Point mutations in a 67-residue minibinder against a CENP-V/GFA domain-containing protein

The target is the CENP-V/GFA domain-containing protein from Parerythrobacter, and the sequence used may be one domain of it.

Target sequence: MSYVCSKPPVWSCSCHCKACQKLSGAPFVSAFSVPSASVEISGETISFTRESDAGNRVRTSSCAHCGTRVFAQSDGAKHLINIFAGTLSDPSGFRPVSNVYLSEAASWIDPPEADFNFPGMPAA

Starting binder sequence, the first baseline: NRDFPFSEEELEEVLEQLSEEELEDVLEDIRALMHYMYGRDPSEEEIELFLFMYVRAKPYRHLKGDI

Structure prediction before any mutation:
Amino acid sequence: MSYVCSKPPVWSCSCHCKACQKLSGAPFVSAFSVPSASVEISGETISFTRESDAGNRVRTSSCAHCGTRVFAQSDGAKHLINIFAGTLSDPSGFRPVSNVYLSEAASWIDPPEADFNFPGMPAA
Amino acid sequence: NRDFPFSEEELEEVLEQLSEEELEDVLEDIRALMHYMYGRDPSEEEIELFLFMYVRAKPYRHLKGDI
């Protein structure tokens, strides 16, 4: 499968929360959010749907051929799609603007450099 | 507003980088994202924070993946 974005991300982050650690099997997950209408997705996907704490349905989609998790969508934000940054064909020009949930970060890694660093969700 | 990572002057510079149409579209997207993340409508300060983050992310164009 493949995807192409025609607009820049609305925002991006590296999320260090325990749920993201478990979801990925990695110390954090990097993702970016783009308008859903700006993304062209091709190829077969398989999806897993769960209910968030807010009662929204969250659908995580993976490549049907290799099982790589590529993106997630929420009924609470249908206009947006969250793409896992590790799936970028050329990641060299990309850096998430933020780290979130640093209070839960794995003690054995240093977080990536980012412009904004939050102990939890982004806050003023 | 002193709690933000930026001044009023920096916010004005951010707003100058956006046409009215782009700003309206981005604000709609930010409100949707924040409602998803927080389960509530965002405060003015939260909107300004995400708008600042958007401008920092804006140079990343033509993002794509082949899996």

Every structure and every effect described here comes from a structure prediction model, and none has been confirmed by experiment.

Mutant M37L, scored against the target, shows essentially no predicted change in affinity. Position 37 lies on the binder's second helix, where the baseline methionine rests against W11, M121 and P122 of the target. Leucine keeps W11 and M121 but gives up P122, and nearby L49 of the binder loses its contact with the target's A123. Both side chains are hydrophobic and similar in size, which probably explains why so little changes. The baseline keeps M37.

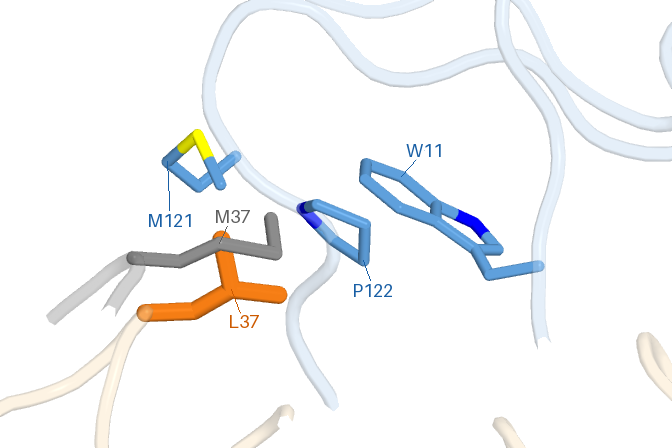
Close-up of M37L, with the old side chain in gray, the new one in orange and the target residues W11, M121 and P122 in blue. Each close-up shows one of several predicted models, with close polar atoms joined by dashes; the text follows the consensus of the predictions, so the two can differ.

Within the binder, the G65E change is predicted to decrease its affinity for the target, and by a large margin. G65 is in the short strand near the binder's C-terminus, where its backbone hydrogen-bonds with the backbone of the target's Y3. With glutamate there, the model no longer places the binder on the target with any confidence, so there are no new contacts to compare with the old. Glycine has no side chain, and a likely reason for the loss is that this close strand pairing has little room for a long, charged one. The mutation is dropped and G65 stays.

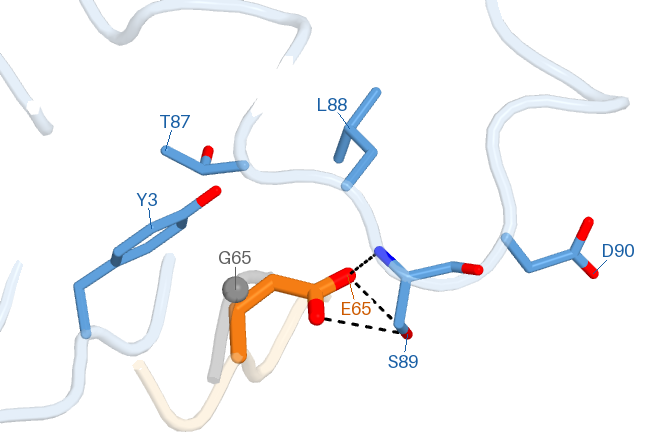
Close-up of G65E, with target residues Y3, T87, L88, S89 and D90 drawn.

On the matter of Y38H, binding is predicted to improve. Position 38 is on the second helix, facing the target's C-terminal tail. The baseline tyrosine lies against M121, and its side chain hydrogen-bonds to the backbone of P122. Histidine does both of these things too, so the difference appears next door: E46, on the binder's third helix, now reaches A123 and A124 of the target and hydrogen-bonds through its side chain to the backbone of A124. In exchange, L49 loses P122 and A123. Histidine is smaller than tyrosine, and may leave the room that E46 needs. The baseline now carries Y38H.

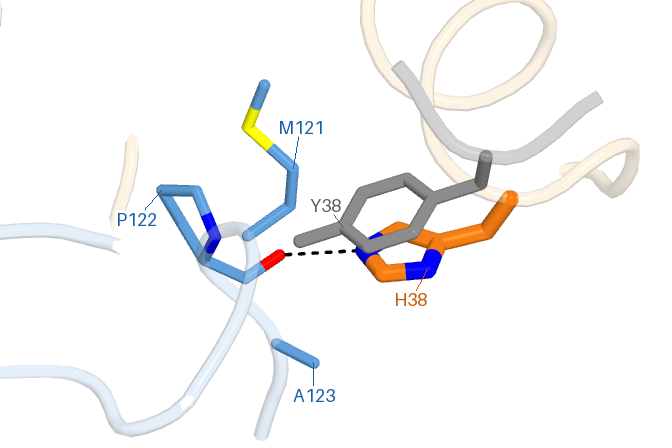
Close-up of Y38H, with target residues M121, P122 and A123 drawn.

Mutant Y54I, scored against the target, shows a predicted loss in affinity. Y54 sits on the third helix, where its ring covers P8, P9 and V10 of the target. Isoleucine holds on to V10 alone. Some neighbors make up ground, with the binder's Y60 reaching P9, M53 reaching F118 and R56 reaching V97, but F50 loses W11 and L63 loses F94. Aromatic rings stack well on prolines, and the loss of that broad surface is the likely reason for the drop. The baseline keeps Y54.

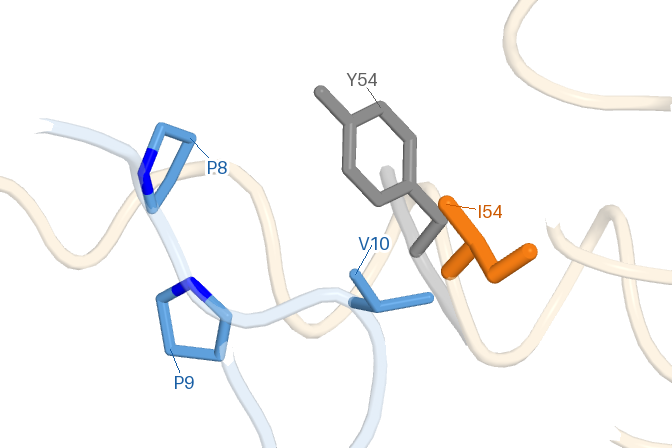
Close-up of Y54I, with target residues P8, P9 and V10 drawn.

Within the binder, the Y36D change is predicted to increase its affinity for the target. Position 36 is on the second helix, and the baseline tyrosine lies over S74, G76 and A77 of the target without any hydrogen bond. Aspartate still touches G76 and A77, and its side chain now hydrogen-bonds to N56 and S74, while its backbone forms another hydrogen bond to N56. Elsewhere, D29 of the binder gains a hydrogen bond to the target's H79, while A32 loses its contact with that histidine and Y54 loses P8. The target surface here is small and polar, so a short side chain that can hydrogen-bond probably suits it better than a large ring. The baseline now carries Y38H + Y36D.

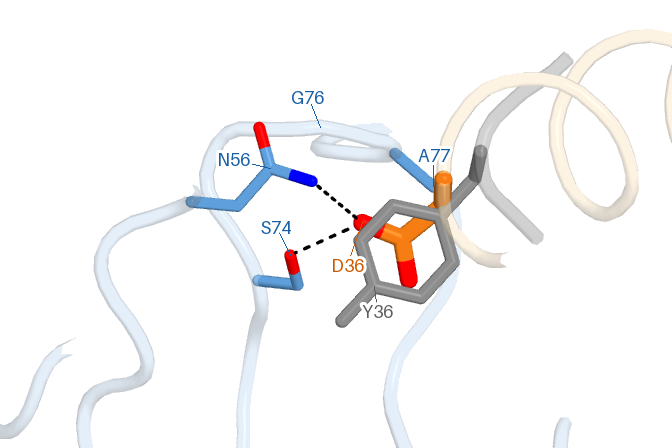
Close-up of Y36D, with target residues N56, S74, G76 and A77 drawn.

On the matter of L49F, binding is predicted to suffer badly. L49 is on the third helix, in contact with the target's F116 and F118. Phenylalanine touches more of the target, adding W11 and P122 to those two. Around it, though, the binder's F4 moves from A124 to F118, M37 loses P122, and E46 loses its hydrogen bond to the backbone of A124. The extra bulk may fill its own site at the expense of its neighbors, which would explain how a mutant with more contacts at position 49 can fare so much worse. The baseline keeps L49.

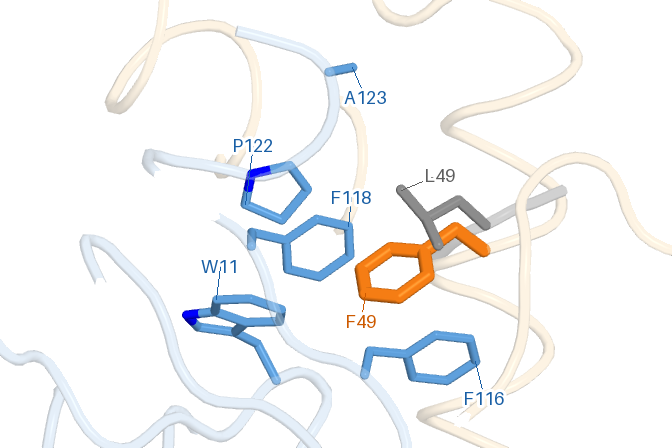
Close-up of L49F, with target residues W11, F116, F118, P122 and A123 drawn.

Mutant E46R, scored against the target, shows a large predicted loss in affinity. In the baseline, E46 on the third helix touches A123 and A124 and hydrogen-bonds to the backbone of A124. Arginine keeps the two alanine contacts but not the hydrogen bond. The binder's H38 shifts from M121 to A123 and A124, M34 picks up A124, and F4 and M37 lose A124 and P122 respectively. The missing hydrogen bond, together with the longer side chain's disturbance of its neighbors, is a plausible cause. The baseline keeps E46.

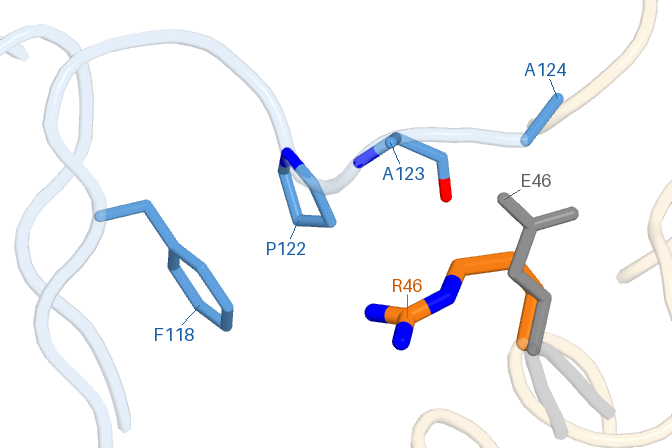
Close-up of E46R, with target residues F118, P122, A123 and A124 drawn.

Within the binder, the D36T change is predicted to decrease its affinity for the target. This mutant returns to position 36, where the baseline aspartate hydrogen-bonds to N56 and S74 and touches G76 and A77. Threonine is also small and polar, but it is left with a single hydrogen bond, from its side chain to the backbone of G76. Being polar is apparently not enough here; aspartate's carboxylate probably serves N56 and S74 better than a lone hydroxyl can. The baseline keeps D36.

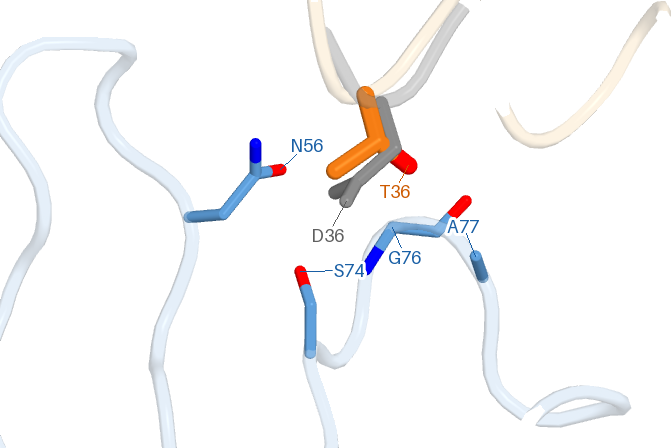
Close-up of D36T, with target residues N56, S74, G76 and A77 drawn.

On the matter of E46Y, binding is predicted to suffer, again by a large margin. The baseline glutamate's contacts are with A123 and A124, plus the hydrogen bond to the backbone of A124. Tyrosine keeps both alanines and adds P122, but the hydrogen bond is gone. As with arginine at this position, the binder's H38 loses M121, F4 loses A124 and M37 loses P122. Two quite different replacements thus lose the same hydrogen bond and disturb the same neighbors, which suggests that what matters at position 46 is more than the area it covers. The baseline keeps E46.

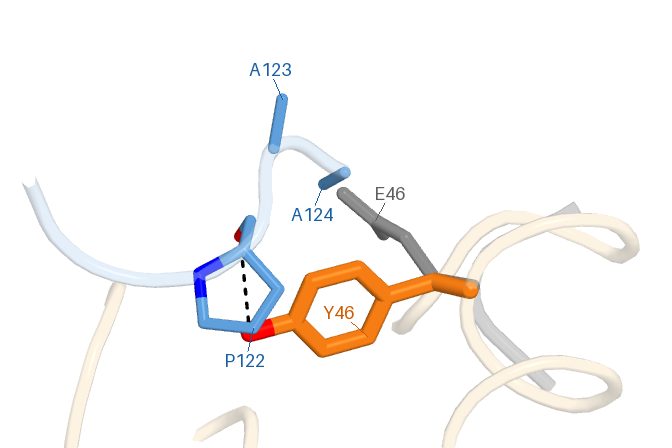
Close-up of E46Y, with target residues P122, A123 and A124 drawn.

Mutant H38I, scored against the target, shows a large predicted loss in affinity. The baseline histidine, on the second helix, rests against M121 and hydrogen-bonds through its side chain to the backbone of P122. Isoleucine only grazes M121 and cannot form that hydrogen bond. The binder's E46 also loses its hydrogen bond to A124, and the backbone of D36 loses its bond to N56. A purely hydrophobic side chain leaves the backbone of P122 without its partner, which is probably much of the cost. The baseline keeps H38.

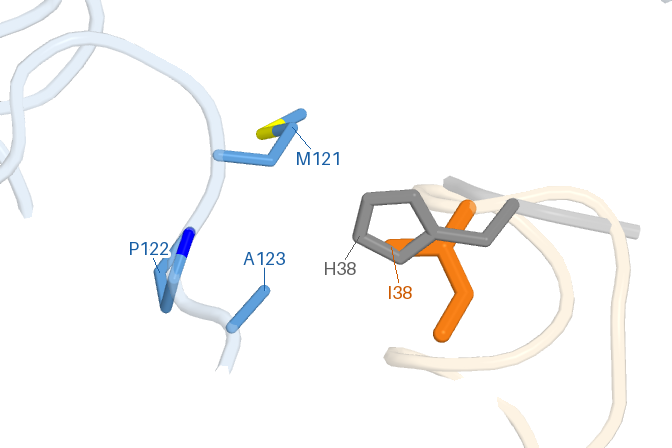
Close-up of H38I, with target residues M121, P122 and A123 drawn.

Within the binder, the E45W change is predicted to decrease its affinity for the target. E45 is on the third helix at the edge of the interface, with only a marginal contact to the target's A124. Tryptophan, though far larger, makes the same marginal contact. The one other difference is that R56 of the binder no longer touches V97. These contacts do not really explain the drop. The baseline keeps E45.

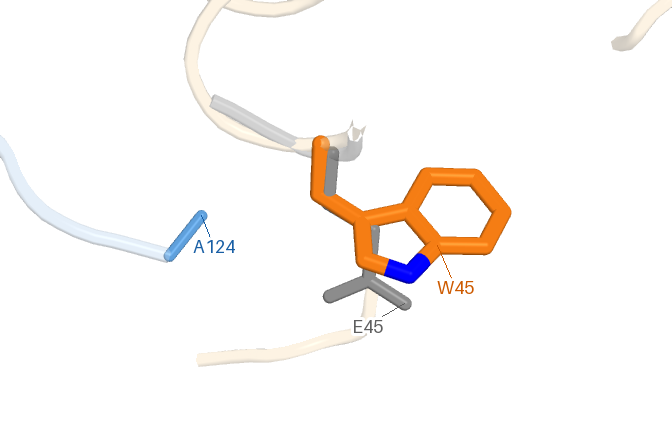
Close-up of E45W, with target residue A124 drawn.

On the matter of F50K, binding is predicted to suffer severely. F50 is on the third helix, its ring set against W11 and P122 of the target. Lysine has only faint contact with V10, W11 and A124. The mutant does gain a salt bridge between the binder's D29 and the target's K7, but N1 loses its hydrogen bond to N117, R2 its backbone pairing with D115, and F4 its contact with A124. A charged, flexible chain is a poor substitute for an aromatic ring against tryptophan and proline, and that is the likeliest reason. The baseline keeps F50.

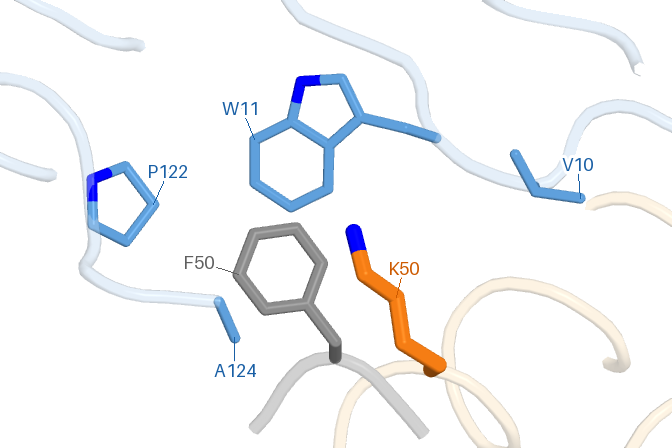
Close-up of F50K, with target residues V10, W11, P122 and A124 drawn.

Mutant G65H, scored against the target, shows a predicted loss in affinity. The baseline glycine pairs with the target's Y3, backbone to backbone. Histidine loses that pairing and only brushes M1 and S2. Nearby, the binder's Y60 gives up its hydrogen bonds to the backbones of G93 and R95, although D25 gains a salt bridge with K7. The result is less severe than with glutamate at this position, but it points the same way: a side chain here probably gets in the way of the strand pairing. The baseline keeps G65.

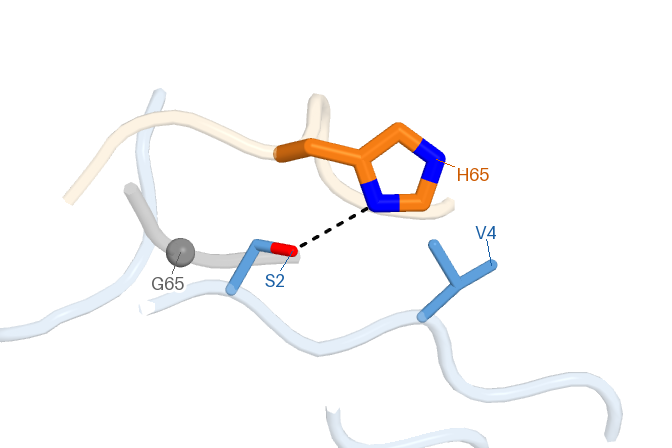
Close-up of G65H, with the old binder laid onto the new pose and target residues S2 and V4 drawn.

Within the binder, the H38N change is predicted to decrease its affinity for the target, by a large margin. The baseline histidine contacts M121 and hydrogen-bonds to the backbone of P122. Asparagine is polar and could in principle form a similar bond, but in the model it does not, and it scarcely meets M121. L49 regains P122 and A123, while E46 loses A123 and its hydrogen bond to A124. Asparagine is shorter and has no ring, so it may simply not fill the site. The baseline keeps H38.

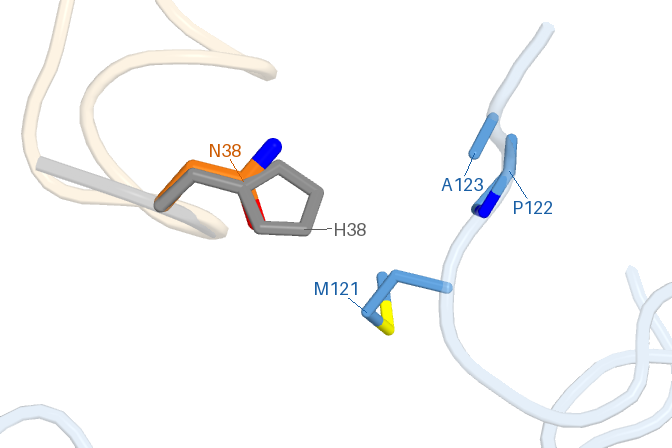
Close-up of H38N, with target residues M121, P122 and A123 drawn.

On the matter of D66Y, binding is predicted to be essentially unaffected. D66 is in the C-terminal strand, and its contact with the target is a hydrogen bond from its backbone to S89. Tyrosine makes the same bond in the same way. Since the side chain has no listed contact in either case, exchanging it probably matters little. The baseline keeps D66.

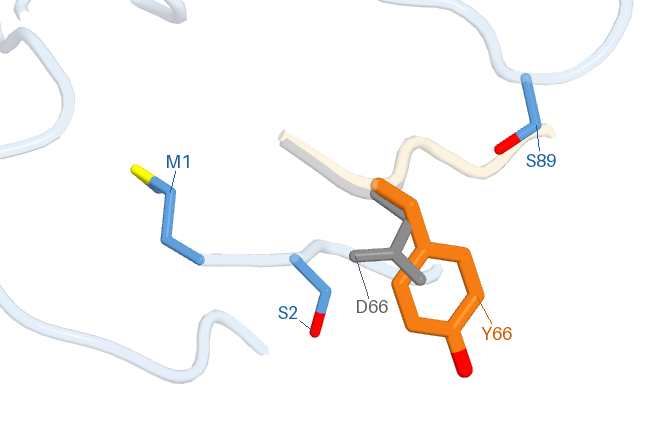
Close-up of D66Y, with target residues M1, S2 and S89 drawn.

Mutant F6W, scored against the target, shows essentially no predicted change in affinity. F6 is in the loop at the binder's N-terminus, against the target's F116. Tryptophan touches F116 only lightly, and N1 and R2 lose their contacts with N117, D115 and F116. On the other side, the binder's F52 reaches F116 and A57 reaches W11. These gains may offset the losses, though the contacts alone cannot settle it. The baseline keeps F6.

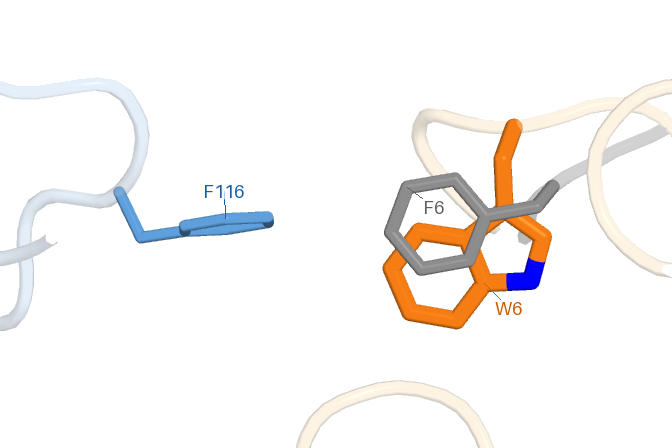
Close-up of F6W, with target residue F116 drawn.

Within the binder, the D29E change is predicted to decrease its affinity for the target. D29, on the second helix, touches V10 and L80 and hydrogen-bonds to H79. Glutamate has the same charge and keeps V10 and L80, but loses the bond to H79. N1 and R2 also lose their contacts with N117, D115 and F116, much as they do in F6W, where affinity is predicted to hold. The lost bond to H79 is therefore the likelier cause, perhaps because the longer side chain fits less well. The baseline keeps D29.

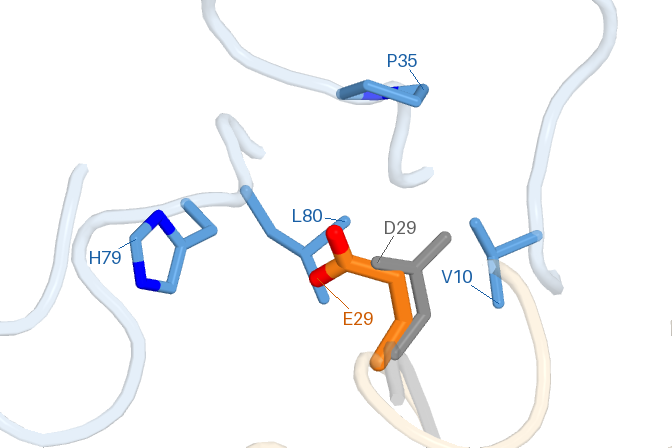
Close-up of D29E, with target residues V10, P35, H79 and L80 drawn.

The best design overall is the baseline carrying Y38H + Y36D, which is predicted to bind far more strongly than the starting design.

Final binder sequence: NRDFPFSEEELEEVLEQLSEEELEDVLEDIRALMHDMHGRDPSEEEIELFLFMYVRAKPYRHLKGDI

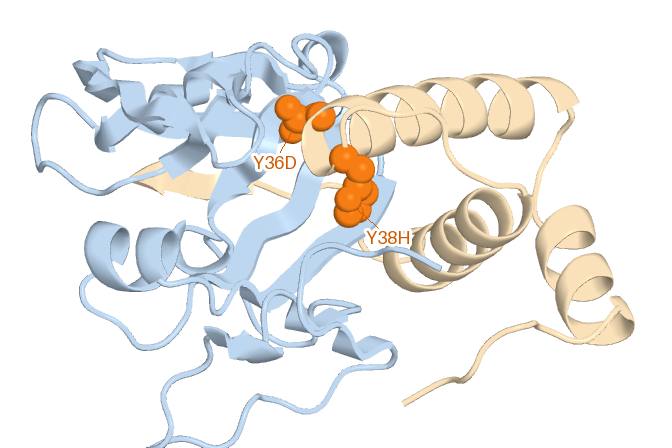
The whole final complex, with the target in pale blue, the binder in pale orange and the side chains that differ from the start as orange spheres.

Taken together, the predictions favor a binder that meets this target in three ways. Against the greasy patch around W11, F116 and P122, they favor hydrophobic side chains of the right size: an aromatic ring at 50, leucine rather than phenylalanine at 49, and either methionine or leucine at 37. Tyrosine at 54 is favored over isoleucine beside P8 and P9.

Around the polar and exposed parts of the target, they favor precise hydrogen bonding. Aspartate at 36 does better than tyrosine or threonine near N56 and S74, and aspartate at 29 does better than glutamate near H79. At the target's C-terminal tail, histidine at 38 is favored over tyrosine, isoleucine and asparagine, and glutamate at 46 over arginine and tyrosine. These two positions appear linked, since changing one repeatedly alters the contacts of the other.

Along the C-terminal strand, backbone pairing with M1, Y3, C5 and S89 carries much of the contact. Here the predictions favor glycine at 65 and advise against a charged or bulky side chain there, whereas the side chain at 66 seems free to vary. R56, Y60, L63 and I67 also make prominent contacts, but no mutation tests them, so their importance is only suggested by the modelled structure.

The main things to avoid are a charge placed against W11, extra bulk at 49, and the loss of a hydrogen bond in exchange for more surface. More contact at a single position is not a reliable sign of stronger predicted binding: both L49F and E46Y touch more of the target at their own sites, and both are predicted to bind far less well.